The target is a family 2 glycosyl transferase from Treponema. Its binding site is mostly helical, with nonpolar patches set among acidic side chains.

Target sequence: MFNLFKKKSIKISVCVPVCGTQKFLSACLESICAQSFCGFEVIVVDDEGIERLKEKKLNTGQILKEFCKKHKSSNFCIRFIQHEKNKGLVEARRSAVYAAAGKYIMFVDSDDFLLPDALSTLYDIAEKKGADIVHGMAKVKTRRELKNLSEKDKKFSENRILEITKKITNVFVGADGGSEGFLCKDEILNGFLVQRNHCGFLWAKLFERELCLNAFEKIPPVYCVFAEDFLIYFFLAFYAKKYAGIKNEVYSYCVDTGISSEKKIYSLEQWKKVCSAASASTVLLDFVQEKDIENKTLTESEIEELRKTCRYYAKNNLEQLKKTVIPELQTQAYEELCEWWGKEMIKSVEK

Starting minibinder sequence: MRSFLINTRAGQHLVEHLRRKARRGGDLERFIRAIRFLMGLDDLEDEEFREFVREIKREWLEARGKLTEELVEEIMRRLKERFRKASE

This is the structural model for those sequences.
């Protein structure tokens, strides 16, 4: 019986985009290798681009070779995809999803970690509940100990960690303070956009692969490296049938701590990455210009909240221009911002 | 507020993507709808929009299913003539 040839079916594809984070990749892979779950693959997509890797004297392929030598008896394989150019996080994740053979997809950023038993925990819920989205808890991990900072830097970092923690622990676990929550069909997108009962970060979630394929089919190949989670999760929530939220901690979101969270922007290349949030807004507003889409009718409140979120990203871009772009680039950076969003949109959020 | 997005980088990325994908009549209608949105134009009633799509579809087929630069410019021009500007 040829069913024996399917005994090595892959259950989970762990998708790891890499751009600017190559130095963290090995530690991320260690946390994935440590998973006791059987039947997963790892797909690493380097989105730096070949020329930028050369300029930075980095070799992601070599990092992977060295990792594989250290872990020669692993229960998974690593597949490597090298983008010729930087295409942005949407396209990096698309490449991983399109290469994936697993029933489920798990996104892991290369500077983060999976917590112990993350894959088995998420997989068991997905199978038992028939969920095409399973959302576990994420936690913050600092790269530096807070106790070694000045009191000013310590307080600044503690406040930042608190705000991040509120965002990343937003998981729907039920109305009665339970340990599991369920959203079905239209409740999922409404929950994300209107009720805001769960966050749209792609990590700490397990997705059915067919759901991801449906979502990425609708997303044009755009450059987007800011707000890309919002863009992608909108489509995942739009097509999803059953969401399960659980209290189990599955993901460690790593942050740097220090004197200032304000990193200066010294180049228009860096600035264009921030401006690329406009891609999310343009794609989504175009998609919902008609309320009746593929046998679904979006509510007025869903459309209103989507518009508000898109304006929020435009405001965020303008604030970053003011706070982080060096004075020498201000005029050019404002022109670039308007080329991404349109002058009228930028002027409307200046008030 | 409606924004005029057709000349933005994000708008141009969307236009180029949909232009390259247009192989069937449904793709053409999708393209025209995107152009109307990106230009910030008021909605036509469904029948007027459907009639406009039919007019363009005939010309698109005469161009052997190609959204040439000339046809795209003509689509934009005709949309302006038939629709109110949302931002003026």
């Amino acid at each position: 019986m040829f069913n024996l040839f399917k005994k090595k079916s892959i259950k989970i594809s762990v998708c790891v985009p890499v751009c600017g984070t190559q130095k963290f990749l090995s530690a991320c892979l260690e946390s994935i290798c440590a998973q006791s779950f059987c039947g997963f693959e790892v797909i690493v997509v380097d989105d730096e681009g070949i020329e930028r890797l050369k300029e930075k004297k980095l070799n992601t392929g070599q990092i992977l070779k060295e990792f594989c030598k250290k872990h020669k008896s692993s229960n998974f394989c690593i597949r490597f995809i090298q983008h010729e150019k930087n295409k942005g996080l949407v396209e990096a994740r698309r490449s991983a999803v399109y290469a994936a053979a697993g029933k489920y997809i798990m996104f892991v950023d290369s500077d983060d970690f999976l917590l112990p038993d993350a894959l088995s925990t998420l997989y068991d819920i997905a199978e038992k509940k028939g969920a095409d989205i399973v959302h576990g808890m994420a936690k913050v991990k600092t790269r530096r100990e807070l106790k070694n900072l000045s009191e000013k830097d310590k307080k600044f970092s503690e406040n930042r960690i608190l705000e991040i923690t509120k965002k990343i622990t937003n998981v729907f676990v039920g109305a009665d303070g339970g340990s599991e929550g369920f959203l079905c069909k239209d409740e999922i997108l409404n929950g994300f956009l209107v009720q805001r009962n769960h966050c749209g970060f792609l990590w700490a979630k397990l997705f059915e692969r067919e759901l991801c394929l449906n979502a990425f089919e609708k997303i044009p190949p755009v450059y987007c490296v800011f707000a890309e989670d919002f863009l992608i999760y909108f489509f995942l929530a739009f097509y999803a049938k059953k969401y399960a939220g659980i209290k189990n901690e599955v993901y460690s979101y790593c942050v740097d701590t220090g004197i200032s969270s304000e990193k200066k922007i010294y180049s228009l290349e860096q600035w264009k990455k921030v401006c690329s949030a406009a891609s999310a807004s343009t794609v989504l507003l175009d998609f919902v210009q008609e309320k009746d889409i593929e046998n679904k009718t979006l509510t007025e409140s869903e459309i209103e909240e989507l518009r508000k979120t898109c304006r929020y990203y435009a405001k965020n871009n303008l604030e970053q221009l003011k706070k982080t772009v060096i004075p020498e680039l201000q005029t050019q950076a404002y022109e670039e911002l308007c080329e991404w969003w349109g002058k009228e949109m930028i002027k409307s959020v200046e008030k | 507020m409606r924004s005029f997005l057709i000349n933005t980088r994000a708008g141009q990325h969307l236009v180029e993507h949909l232009r390259r994908k247009a192989r069937r009549g449904g793709d053409l209608e999708r393209f025209i709808r995107a152009i109307r949105f990106l230009m910030g134009l008021d909605d036509l009633e469904d029948e007027e929009f459907r009639e406009f799509v039919r007019e363009i579809k005939r010309e698109w087929l005469e161009a052997r299913g190609k959204l040439t630069e000339e046809l795209v410019e003509e689509i934009m021009r005709r949309l302006k003539e038939r629709f109110r500007k949302a931002s003026e």

The binder has 88 residues, so every residue numbered above 200 here is the target's. At the start, binder helix 1 lies against Pro220, Thr282 and Trp340, while helix 2 meets Leu285, Asp286, Gln289 and Glu290. All structures and binding effects described here are computed, not measured. Each round mutates the best design so far, called the parent.

## Round 1

What does R30K+F37L do in helix 2?

The predicted effect is strongly negative. In the parent, Arg30 forms a salt bridge with Asp286, and Phe37 rests against Leu285, Asp286 and Gln289. The variant has no reliable bound model, suggesting that preserving charge and hydrophobicity is not enough, though either mutation could be responsible.

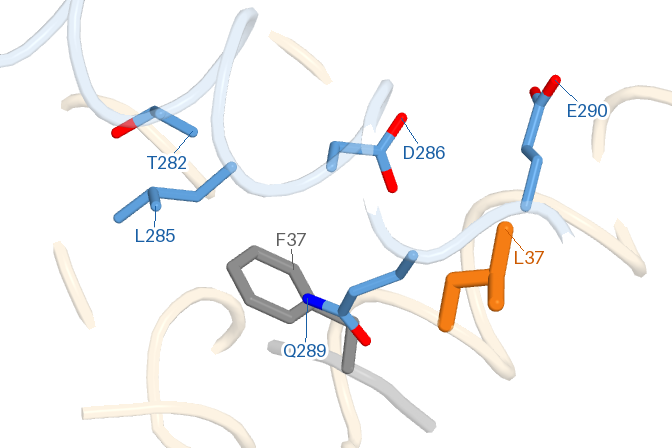
F37L near Leu285, Asp286 and Gln289, with the old side chain gray, the new one orange and target residues blue. Dashes in these pictures mark polar contacts in a single prediction; the text counts only contacts that most of the models share.

## Round 2

How does T8N+K21I fare?

It is predicted to bind worse. Loop residue Thr8 packs against Trp340, whereas asparagine only grazes that area, perhaps because it lacks threonine's methyl group. Position 21 makes no lasting contact either way, but an indirect effect remains possible.

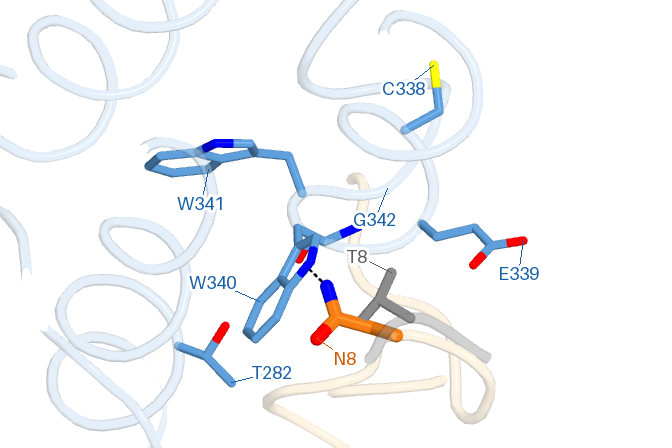
T8N beside target Thr282, Glu339 and Trp340.

## Round 3

What follows from M1Y+R33M?

A large predicted loss follows, and the binder's placement becomes uncertain. The parent's Met1 touches Glu344, while Arg33 lies against Glu290 and hydrogen-bonds through its backbone to Gln289. Removing a positive charge near Glu290 may contribute.

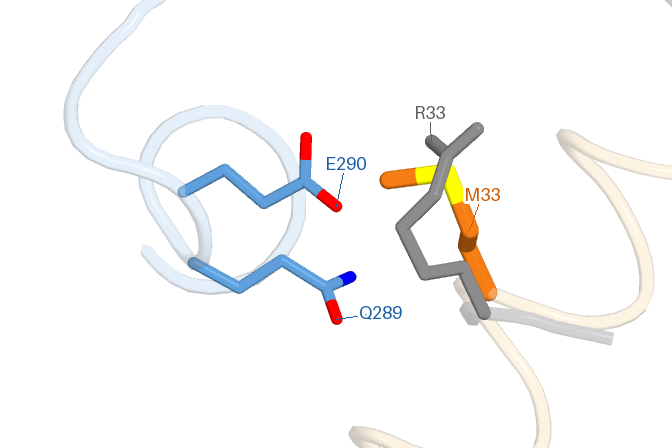
R33M beside target Gln289 and Glu290.

## Round 4

What happens with A10G+R30S?

Predicted affinity decreases sharply, leaving no dependable pose. Glycine removes the methyl that Ala10 sets against Ala278 and Thr282, and may loosen helix 1. Serine cannot reproduce Arg30's salt bridge to Asp286.

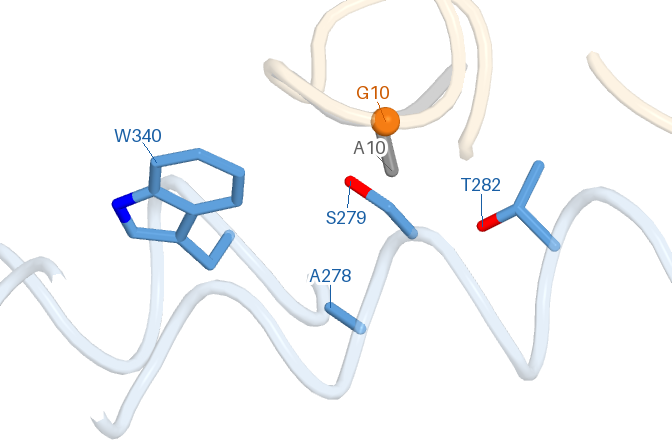
A10G near target Ala278 and Thr282.

## Round 5

How does R9Q+L14A+R36S+F37L compare with the parent?

It is predicted to bind far worse and cannot be placed reliably. It removes the charges pairing Arg9 with Glu336 and Glu339, and Arg36 with Glu290. It also shrinks Phe37 and trims Leu14, which covers Pro220 and Asp286, so no single cause stands out.

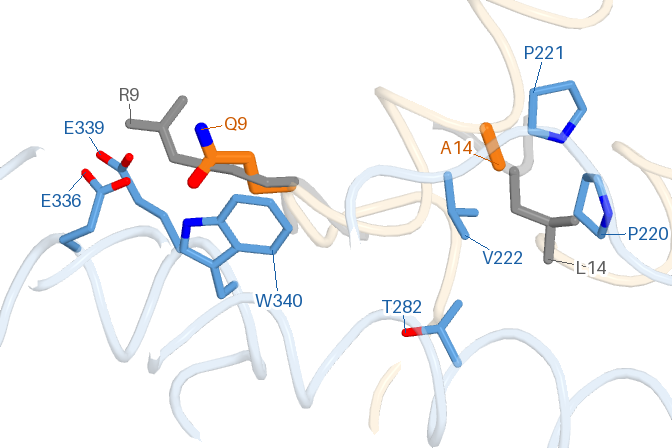
R9Q+L14A near target Pro220, Glu336, Glu339 and Trp340.

## Round 6

What does S3F do in the N-terminal loop?

It brings a predicted gain. Ser3 only brushes Glu344 and Met345, while phenylalanine packs against both. The ring probably buries nonpolar surface on the methionine and along the glutamate's carbon chain. S3F is carried forward.

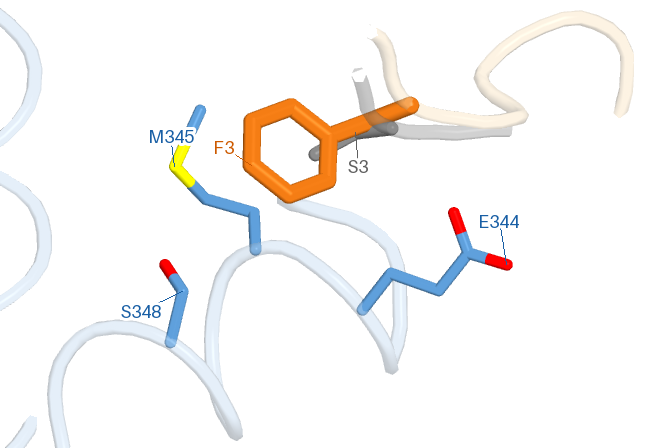
S3F beside target Glu344, Met345 and Ser348.

## Round 7

Where does M1Q+R33Q+A34W+L38D lead?

It leads to a large predicted loss, with no trustworthy complex. Met1 hardly reaches the target in this parent, but Arg33 has a salt bridge to Glu290 that glutamine cannot keep. Ala34 and Leu38 skim the target around Asp286 and Thr282, where tryptophan might crowd and aspartate might be repelled.

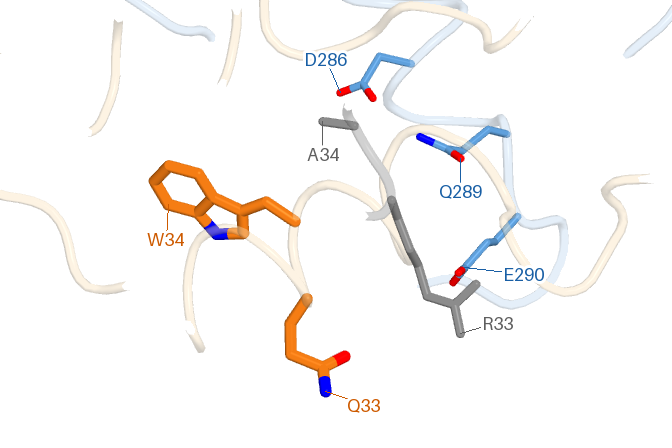
R33Q+A34W laid onto the parent's pose, near target Asp286, Gln289 and Glu290.

## Round 8

What is the effect of I6V+H17Y+L18Y+K85E?

The predicted effect is positive. Tyr17 keeps histidine's packing against Pro220 and Pro221, good partners for an aromatic ring. Tyr18 hydrogen-bonds to Asp286, where leucine has no stable contact. Positions 6 and 85 stay off the interface.

Elsewhere, Leu14 gains packing against Thr282 and Val283, and Arg30 against Glu290, while Arg33 loosens its hold on Gln289 and Glu290. The tyrosines are plausible contributors, but neither is tested alone. All four mutations enter the parent.

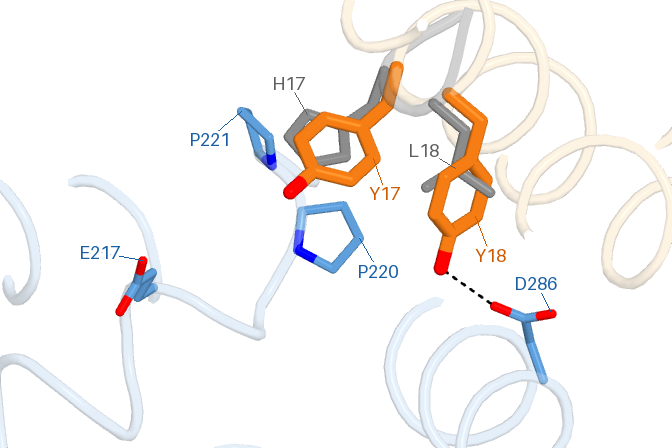
H17Y+L18Y near target Pro220, Pro221 and Asp286.

## Round 9

How does helix 2 respond to R30H+L38E?

Predicted affinity decreases greatly, and the bound arrangement is unresolved. Arg30 bridges to both Asp286 and Glu290 in this parent, a role the shorter, mostly neutral histidine is unlikely to fill. Replacing Leu38, which grazes Thr282, also adds negative charge near an acidic surface.

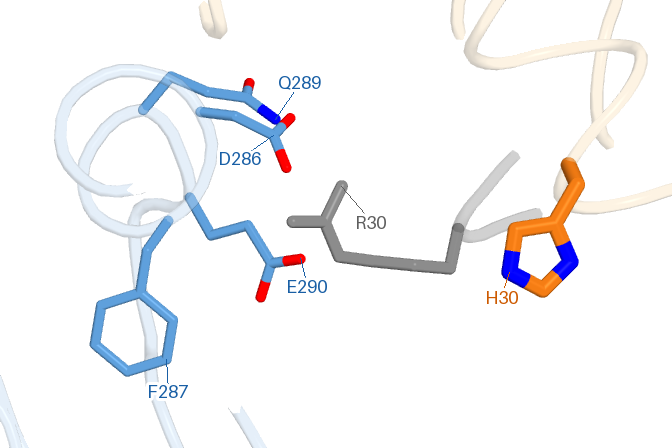
R30H laid onto the parent's pose, near target Asp286 and Glu290.

## Round 10

What comes of F3Q+F37L?

The variant is predicted to bind much worse, with no convincing pose. It gives up the ring against Glu344 and Met345 and the ring against Leu285, Asp286 and Gln289. Every variant containing F37L so far does poorly, though always with other mutations present.

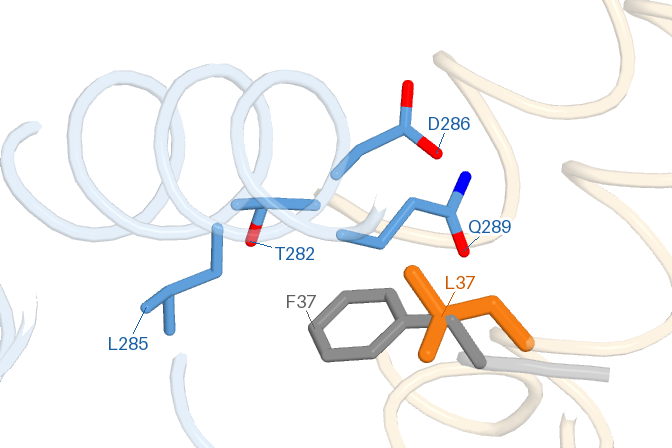
F37L beside target Thr282, Leu285, Asp286 and Gln289.

## Round 11

What about T8N+A10G+Y17R+R33K?

The predicted effect is strongly negative, and the new contacts cannot be assigned. The mutations may disturb packing of Thr8 on Trp340, Ala10 on Thr282 and Tyr17 on the prolines. Arg33 only lightly touches Gln289 and Glu290 here, and lysine retains its charge.

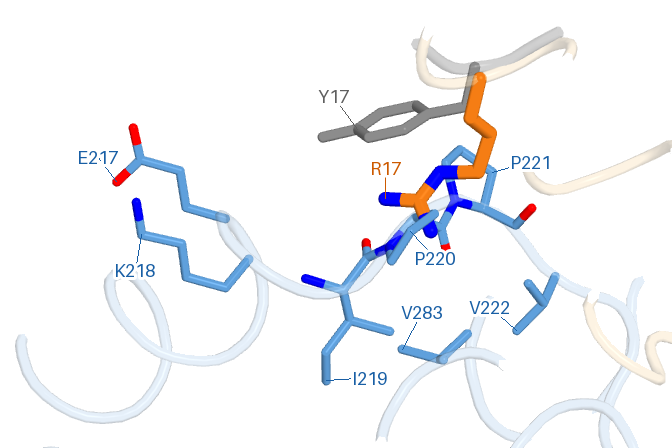
Y17R laid onto the parent's pose, near target Pro220 and Pro221.

## Round 12

What does R9H do alone?

Predicted affinity is essentially unchanged. Histidine loses the salt bridges to Glu336 and Glu339, but keeps the backbone hydrogen bond with Glu339 and the packing against Glu339 and Trp340. It also adds a hydrogen bond to Glu339.

Meanwhile, Tyr17 bonds to the backbone of Glu217, and Arg33 re-engages Gln289 and Glu290 as Arg30 leaves Glu290. Arg9's salt bridges thus appear replaceable, perhaps through this compensation. The parent keeps Arg9.

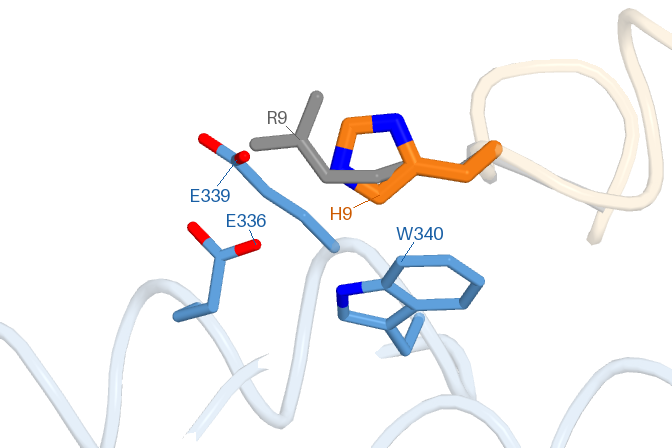
R9H beside target Glu336, Glu339 and Trp340.

## Round 13

How does L5W+R9F+Y17W+F37S turn out?

The result is a large predicted loss. Trp5 finds no steady partner, whereas Leu5 brushes Trp341. Phe9 keeps the backbone bond and packing but has neither arginine's salt bridges nor histidine's extra hydrogen bond. Trp17 still covers the prolines and also reaches Lys218. Ser37 trades the ring's packing for a hydrogen bond to Gln289.

Although Tyr18 gains packing against Asp286, Arg30 loses its salt bridges and Phe3 its packing against Glu344. The new contacts seem not to repay these scattered losses.

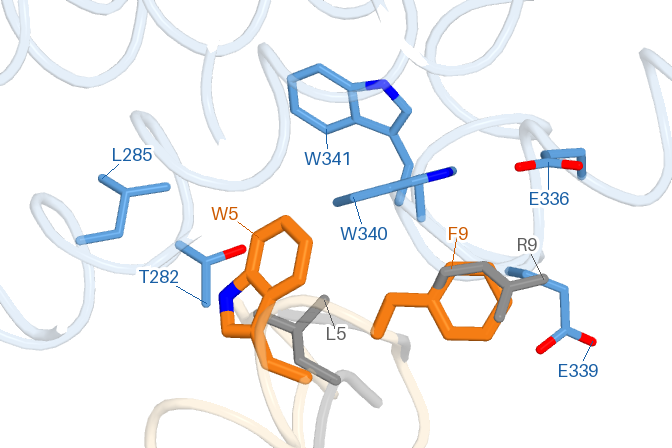
L5W+R9F near target Glu339, Trp340 and Trp341.

## Round 14

What changes with H13Q+E85V?

Predicted affinity increases. His13 only skims Pro221 and Tyr223, whereas glutamine packs against Val222 and hydrogen-bonds to Ser279 and the backbone of Tyr223. Its flexible amide probably fits these polar groups better. Position 85 remains out of contact, though its contribution is not separated.

Arg33 again takes over from Arg30 at Glu290 and regains its bond to Gln289, while Tyr18 loses its bond to Asp286. Both mutations are carried forward.

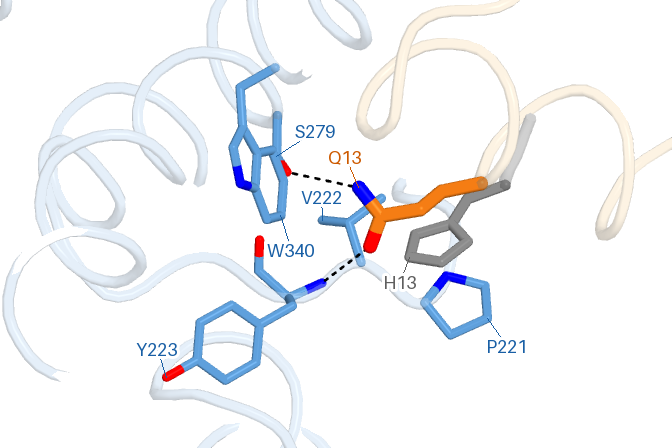
H13Q beside target Val222, Tyr223 and Ser279.

## Round 15

What does R9Y+Y17K do in helix 1?

The variant is predicted to bind far worse, and no reliable complex emerges. Tyrosine cannot form Arg9's salt bridges, and lysine removes the ring from Pro220 and Pro221. Since His9 is tolerated, lost charge at position 9 is unlikely to be the whole explanation.

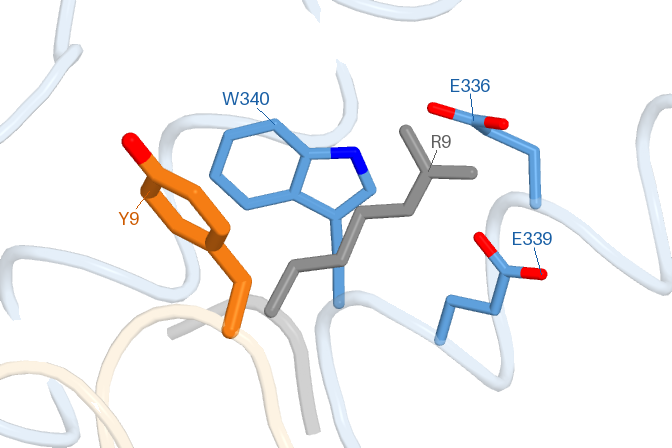
R9Y near target Glu336, Glu339 and Trp340.

## What does this target want from a binder?

The best design comes from round 14 and is predicted to bind far better than the start. It carries S3F+I6V+H13Q+H17Y+L18Y+K85V.

Final sequence: MRFFLVNTRAGQQLVEYYRRKARRGGDLERFIRAIRFLMGLDDLEDEEFREFVREIKREWLEARGKLTEELVEEIMRRLKERFRVASE

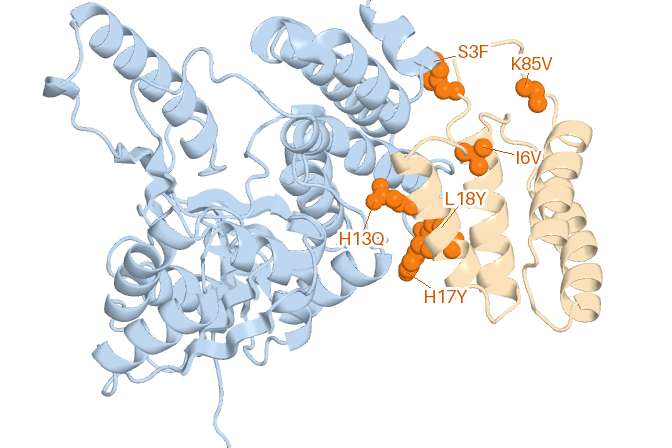
The final complex, with the target pale blue, the binder pale orange and side chains that differ from the start as orange spheres.

The predictions favor a phenylalanine at binder position 3 against Glu344 and Met345, the only gain traced to a single mutation. Along helix 1, they favor small Ala10 against Ala278 and Thr282, an amide at 13 for Ser279 and the Tyr223 backbone, nonpolar Leu14 against Thr282 and Val283, and tyrosines at 17 and 18 by the prolines. Position 9 accepts arginine or histidine, both combining polar contact to Glu339 with packing against Trp340.

On helix 2, they favor arginines at 30, 33 and 36 facing Asp286 and Glu290, with Phe37 covering Leu285. They disfavor variants that remove these charges, shrink the interface rings, put asparagine at 8 or glycine at 10, or add bulk at 34 or an acid at 38. Those warnings come from combined mutations, so each is less certain taken alone.